# Side-chain replacements in a nanobody designed against a bacterial MoaD/ThiS family protein

The target was a bacterial MoaD/ThiS family protein.

Target sequence: MTIRVLNYIYDDKRELTIEADAPLRVRDILNRASIPLDLFGMAIAGGKVLLLDDLVPPGSEVRLIPPVGGG

Starting nanobody sequence: EVQLAESGGGLVEPGGSLRLSCAASGRDLDFDTMGWGRQAPGKQRELVATISKGGVTNYVDSVKGRFTISRDNAKNTVYLQMNSLKPEDTAVYYCNALKEYSEDDFDLSWGQGTQVTVSS

This is the structural model for those sequences.
Amino acid sequence: MTIRVLNYIYDDKRELTIEADAPLRVRDILNRASIPLDLFGMAIAGGKVLLLDDLVPPGSEVRLIPPVGGG
Amino acid sequence: EVQLAESGGGLVEPGGSLRLSCAASGRDLDFDTMGWGRQAPGKQRELVATISKGGVTNYVDSVKGRFTISRDNAKNTVYLQMNSLKPEDTAVYYCNALKEYSEDDFDLSWGQGTQVTVSS
């Protein structure tokens, strides 16, 4: 099973698919995607904001948003 | 565009309490997801509490049971009540607001921050 990661951190949308047979923490997803924590603003899945230790289940989609996204 | 202004920070002894406020201008927050992050010296900023537009809250384990995020839409303000403060809570605290227009079209804004220092 997979988790689909929509990464907005690098000024363009990047997609990544992670193989996962169990839920992964947001921090684990960032690590697997080689995203430094200082470039991370927030994660969104299922219409709600997830914190670093919140779980993302297999088959889910998570959006990663940079720490500054407007004025 | 939204402007966020934090207040209520200060110096407090361990075990004490502080209430942070985040006043918004430029738009109503009724449809934003709001949050509080913090940045301790030498560390990266991290979210510690969030509240959805529908009022659902989420907290990191290190603050759960001690911090309470709330919103008052009539005052266009979000709050962070911090109880049982520990020296580890020392940080600049930032309010944020996320407005989503579509899946790929969003606006994430942060305030300028308010210093919280927990020290004996």

All structures and changes in binding described here were computed, not measured.

## 1. T50E/L98F

The nanobody replacements T50E/L98F gave much lower predicted affinity than the starting design, which remained the parent. T50 in CDR2 had rested against target V49, and L98 in CDR3 against target M42 and I44. The variant could not be placed reliably. A charge beside valine was a plausible cost, although neither replacement was tested alone.

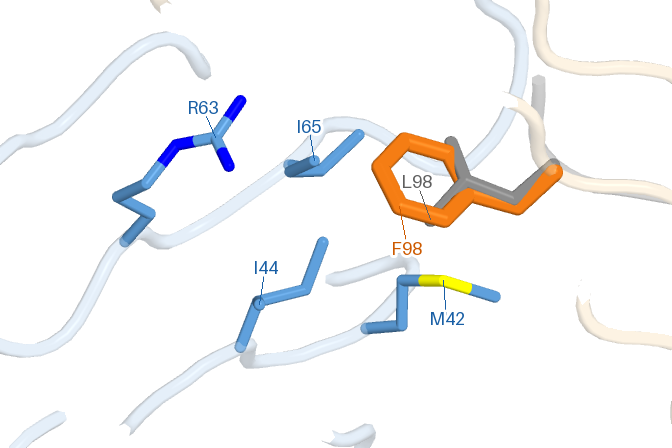
L98F overlaid on the parent's pose near target M42, I44, R63 and I65, with the old side chain gray, the new one orange and target residues blue. Only one of the repeated predictions is pictured each time, with dashes for its possible hydrogen bonds; only those that persist from model to model count as bonds in the text.

## 2. T50E/S102Y/D107N/L108F

With T50E/S102Y/D107N/L108F, predicted affinity was again far lower, and the parent was kept. In CDR3, S102 and D107 had only grazed the target, whereas L108 had contacted target M42, I65 and P67 and formed a backbone hydrogen bond with G69. No dependable complex emerged, so the charge at position 50 and added bulk at 108 were only possible causes.

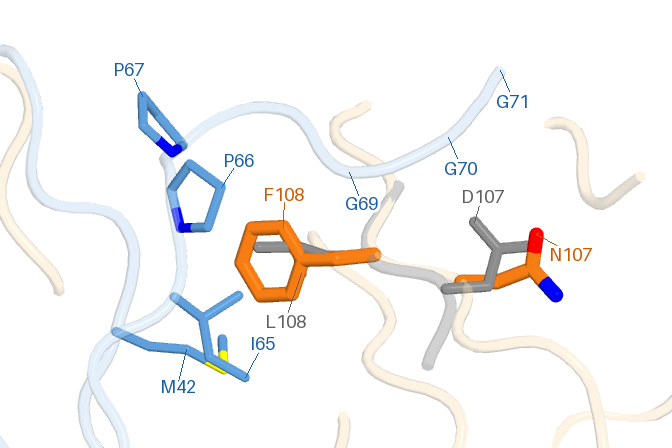
L108F/D107N overlaid on the parent's pose near target M42, I65, P67 and G69 to G71.

## 3. T50N/S109Y

T50N/S109Y lowered predicted affinity and was discarded. S109 in CDR3 had made no consistent contact, and the variant's binding mode was uncertain. Asparagine lacks threonine's methyl group and may have been a poorer neighbour for target V49, though the tyrosine could also have contributed.

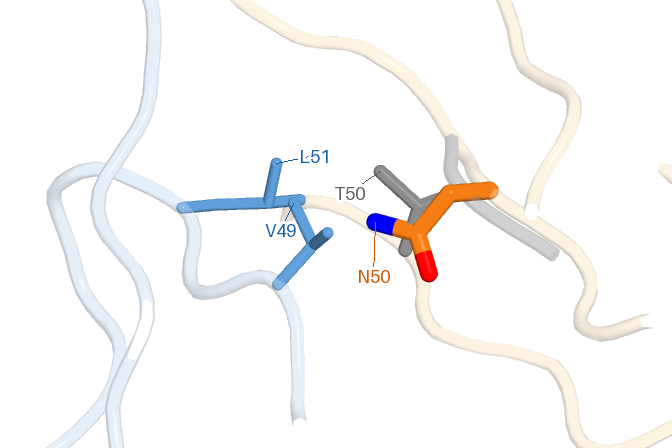
T50N beside target V49 and L51.

## 4. N96M/E103M/D104L/S109N

Predicted affinity was essentially unchanged by the CDR3 replacements N96M/E103M/D104L/S109N, and the parent stayed. M96 made fuller contact with target M42. M103 removed a negative charge near target E61 but lost the backbone hydrogen bond to R63. L104 stayed against target Y8 without the salt bridge to K13, and position 109 remained unengaged.

Nanobody N58, L98 and L108 also lost some packing. Gains and losses may have cancelled.

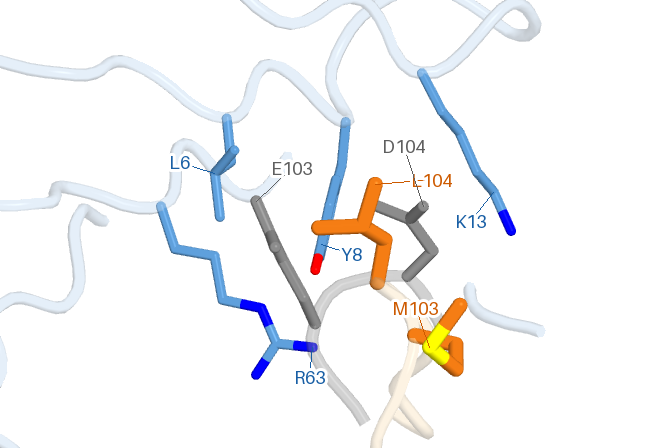
E103M/D104L near target L6, Y8, K13 and R63, with the parent overlaid on the variant's pose.

## 5. L98F/F106W

L98F/F106W, both in CDR3, raised predicted affinity and became the parent. F98 preserved the contacts with target M42 and I44. W106 kept those with target Y8 and I65 and also reached the C-terminal G70 and G71, forming a backbone hydrogen bond with the latter. Nanobody L108 lost contact with target I65.

Larger aromatic side chains probably covered this nonpolar surface better, although their contributions were not separated. The result also made T50E the likelier cause of the loss in step 1.

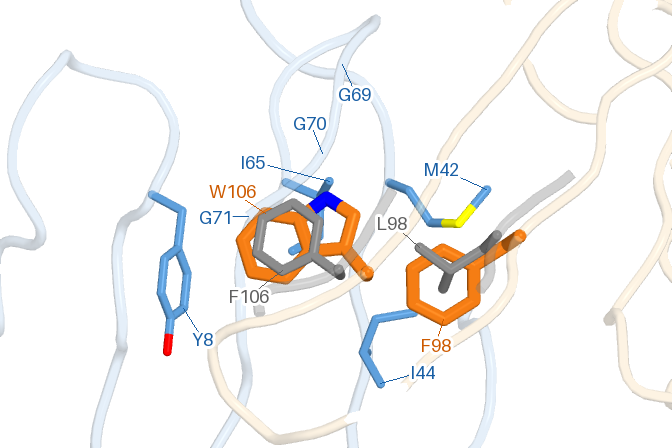
L98F/F106W with target Y8, M42, I44, I65 and G69 to G71.

## 6. E100D/D105R

Higher predicted affinity followed E100D/D105R, and both CDR3 replacements were carried forward. The shorter D100 retained the salt bridge to target R63. D105 had brushed target G71, while R105 had no stable partner. Elsewhere, nanobody F98 gained contact with target I65, and S102 gained a backbone hydrogen bond to target R63. The shorter acid may have drawn the loop closer, but an effect of R105 could not be excluded.

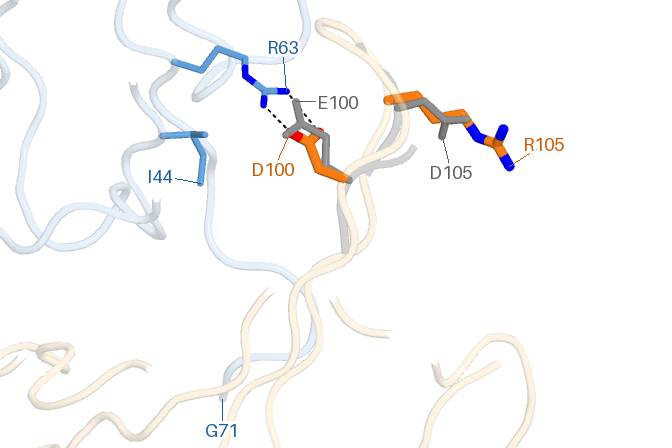
E100D/D105R with target I44, R63 and G71.

## 7. D100T/E103T/D104G/L108I

D100T/E103T/D104G/L108I had much lower predicted affinity and was dropped. It removed the acids that had formed salt bridges with target R63 (from D100) and K13 (from E103 and D104), and altered the leucine lying against target M42. No reliable arrangement was found. Lost charge pairing, perhaps compounded by a flexible glycine, was a reasonable explanation.

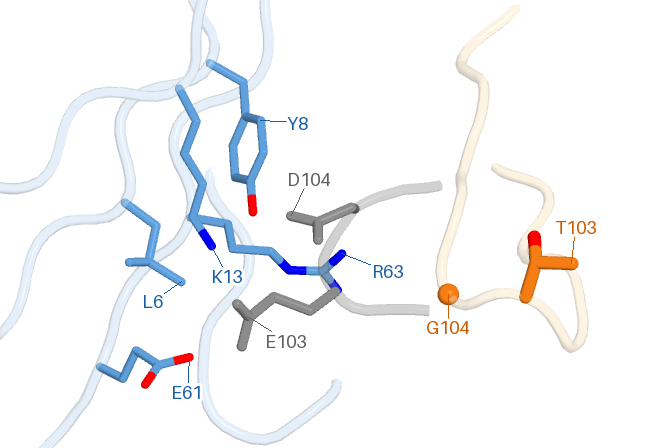
E103T/D104G overlaid on the parent's pose near target L6, Y8, K13, E61 and R63.

## 8. Y59Q/N96R/S102G/L108I

Predicted affinity fell steeply with Y59Q/N96R/S102G/L108I, leaving the parent in place. Y59 in CDR2 had lightly touched target L51, N96 and L108 had adjoined target M42, and the S102 backbone had bonded to target R63. The new contacts could not be established. Arginine beside a hydrophobic patch, a looser loop or β-branching at position 108 could each have interfered.

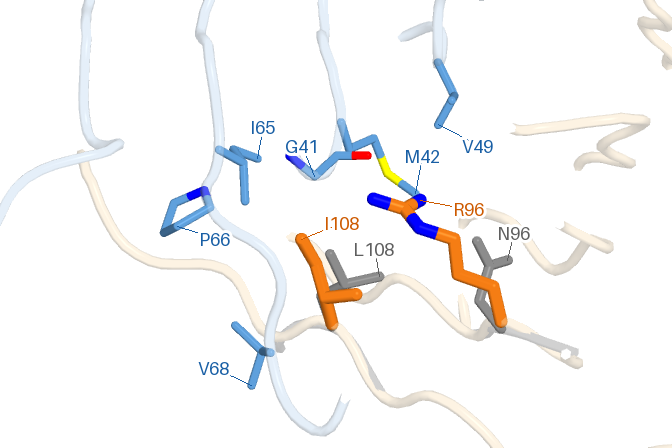
L108I/N96R overlaid on the parent's pose near target M42, V49, I65 and V68.

## 9. N58T/F98D/E103R/L108D

N58T/F98D/E103R/L108D was set aside with far lower predicted affinity. N58 in CDR2 had contacted target L51 and hydrogen-bonded to target D54, while F98 and L108 had covered the patch around target M42. The variant gave no trustworthy complex. Burying two aspartates on that patch would be costly, and R103 would be expected to repel target K13.

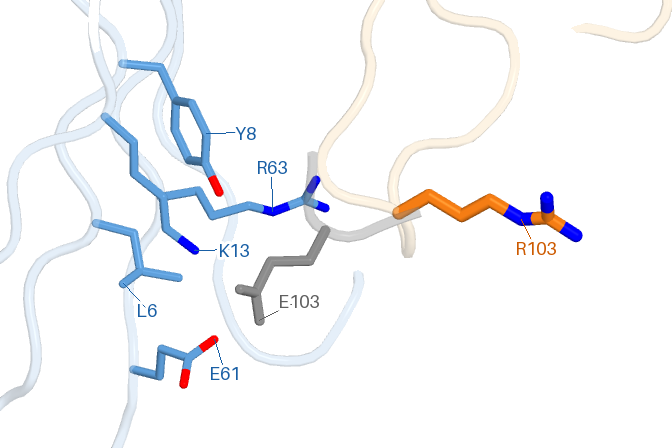
E103R overlaid on the parent's pose near target L6, Y8, K13, E61 and R63.

## 10. D100E/W106F

Restoring two starting residues through D100E/W106F lowered predicted affinity, so D100 and W106 were retained. E100 still paired with target R63, and F106 still lay against target Y8 and I65. The losses appeared nearby: nanobody F98 left target I65, S102 lost its backbone bond to target R63, and E103 left target L6. The first two had been gained in step 6, which supported, without proving, a role for the shorter acid in seating the loop.

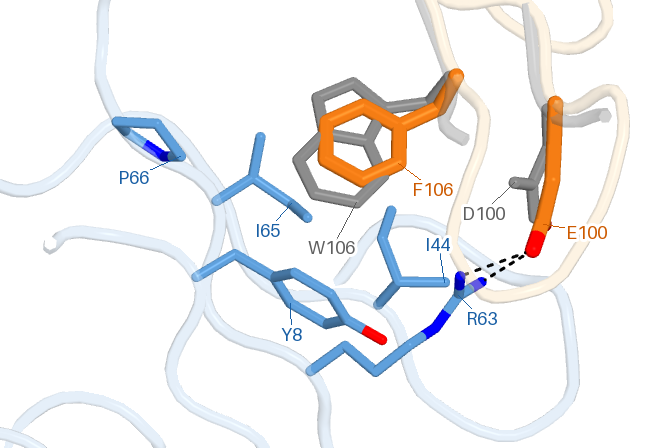
D100E/W106F with target Y8, I44, R63, I65 and P66.

## 11. T33F/D104Y

For T33F/D104Y, predicted affinity was lower, and neither replacement was kept. In CDR1, F33 extended the contact with target V49 to G47 and K48, and nanobody L47, T50 and N58 also gained contacts. However, Y104 only skimmed target Y8 and G71, giving up the aspartate's hydrogen bond to Y8 and salt bridge to K13. Nanobody E103 lost its bridge to that lysine too. These polar losses apparently outweighed the added packing.

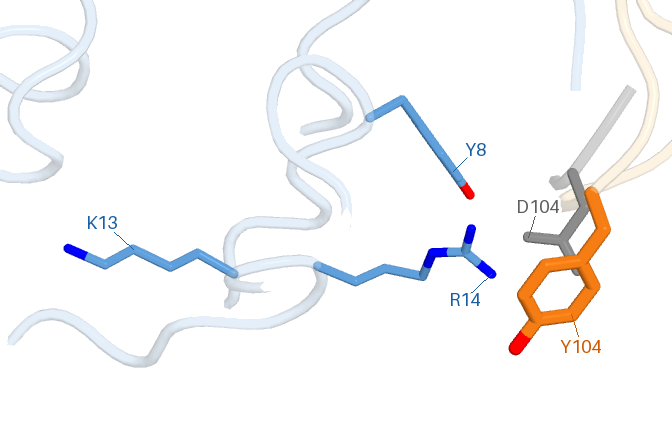
D104Y with target Y8, K13 and R14.

## 12. S52P/Y59A/E103Q/D107T

S52P/Y59A/E103Q/D107T gave higher predicted affinity and became the parent. E103 had paired with target K13 but sat close to the like-charged E61. Q103 gave up that salt bridge and hydrogen-bonded to target E61, while keeping the contact with L6 and backbone bonds to Y8 and R63.

Nanobody P52 and A59 in CDR2 and T107 in CDR3 made marginal contact at most. Relief of repulsion was therefore the most evident explanation, although E103Q was not isolated.

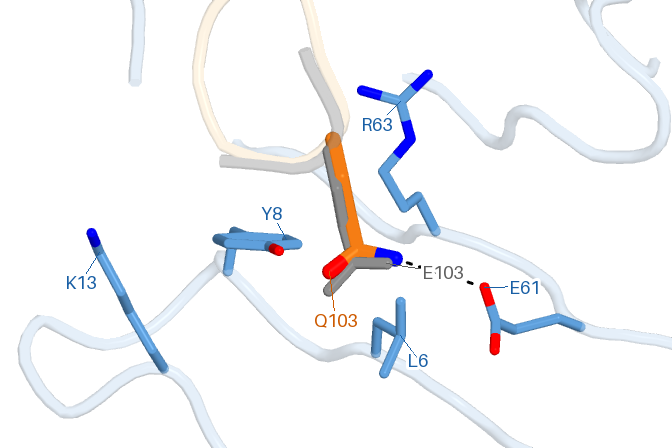
E103Q with target L6, Y8, K13, E61 and R63.

## 13. L29I/G54D

Predicted affinity rose with L29I/G54D, and the pair was adopted. Neither nanobody position, 29 in CDR1 or 54 in CDR2, contacted the target consistently before or after replacement. The contacts did not explain the gain.

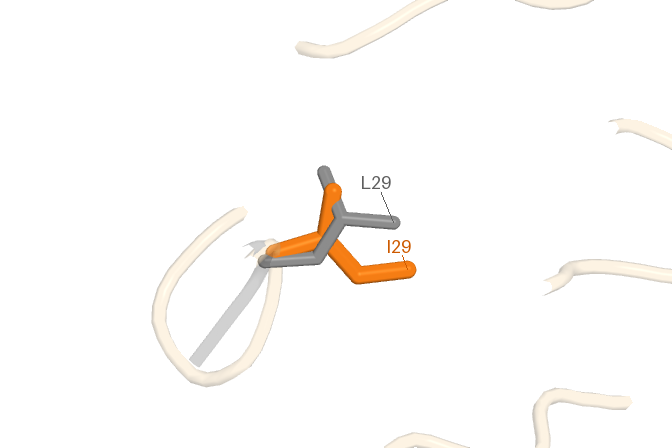
L29I, with no target residue near enough to be drawn.

## 14. T50S/S102L

T50S/S102L sharply lowered predicted affinity, and the parent was retained. T50 had made light contact with target V49 and L51, of which S50 kept only the first. L102 lost the backbone hydrogen bond to target R63. Nanobody F98 also parted from target V49 and I65, and Q103 from target L6, although W106 gained contact with target P66. Leucine may have displaced the loop, but loss of the threonine methyl group could also have mattered.

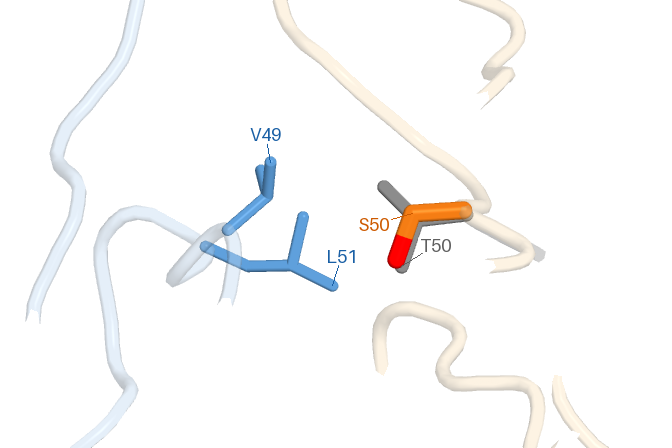
T50S beside target V49 and L51.

## 15. N58Q/D100R

Much lower predicted affinity resulted from N58Q/D100R, which was not carried forward. N58 had engaged target L51 and D54, and D100 had paired with target R63. The variant's placement was unresolved. Exchanging a salt bridge for two opposed arginines was the likelier cause, though the longer glutamine may also have fitted poorly.

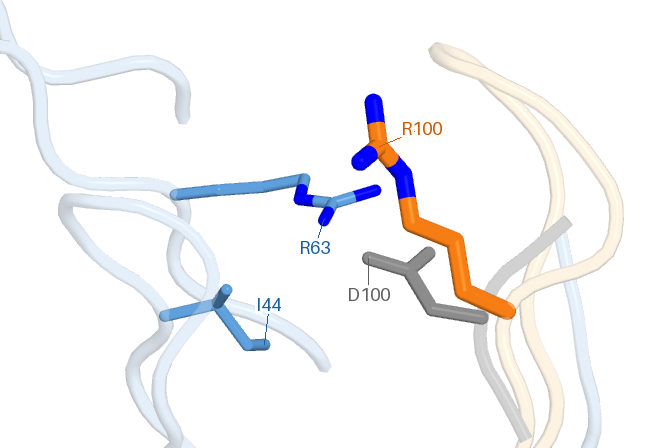
D100R overlaid on the parent's pose near target I44 and R63.

## 16. Q103W/D104Y

Q103W/D104Y made predicted affinity far lower and was discarded. W103 lay against target L6, E61 and R63 and kept the backbone bonds, but lost the glutamine's hydrogen bonds to target K13 and E61. Y104 contacted target Y8 without the former hydrogen bond or the salt bridge to K13. As in step 11, aromatic bulk seemed a poor substitute for polar pairing at this site.

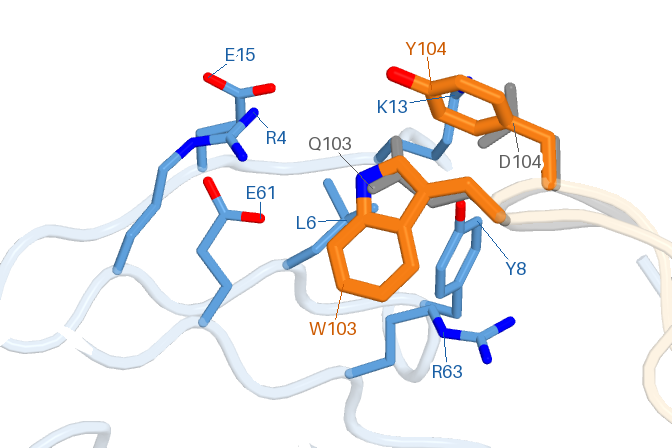
Q103W/D104Y with target L6, Y8, K13, E61 and R63.

## The final design and what the predictions favored

The best design came from step 13 and had much higher predicted affinity than the start, with a confidently modelled interface. It carried L29I/S52P/G54D/Y59A/L98F/E100D/E103Q/D105R/F106W/D107T.

Final nanobody sequence: EVQLAESGGGLVEPGGSLRLSCAASGRDIDFDTMGWGRQAPGKQRELVATIPKDGVTNAVDSVKGRFTISRDNAKNTVYLQMNSLKPEDTAVYYCNAFKDYSQDRWTLSWGQGTQVTVSS

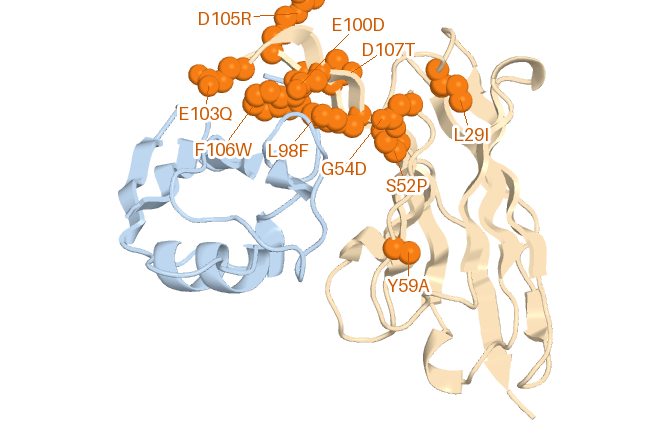
The final complex, with the target pale blue, the nanobody pale orange and side chains that differ from the start as orange spheres.

The predictions favored a CDR3 matched to two kinds of target surface. Over the largely nonpolar one, they favored hydrophobic side chains: F98 against target M42, I44, V49 and I65, W106 against target Y8, I65 and the glycine tail, and L108 against target M42 and P67. At the charged one, they favored compact polar partners: D100 for target R63, a neutral Q103 linking target K13 and E61, and D104 for target Y8 and K13. S102 added a backbone bond to target R63.

Outside CDR3, the favored designs kept T33 and T50 near target V49, and N58 against target L51 and D54. Framework L47 and V60 also covered target L51, and W110 bonded to the backbone of target P67.

Predicted affinity was lower in variants that put charge against the hydrophobic patch, arginine at nanobody position 100 or 103, or tyrosine at 104, and in all that replaced T50, N58, S102 or L108. Because replacements always came in combination, these preferences remained inferences. Overall, the predictions favored adding aromatic packing on the nonpolar surface while preserving the polar bonds to target Y8, K13 and R63.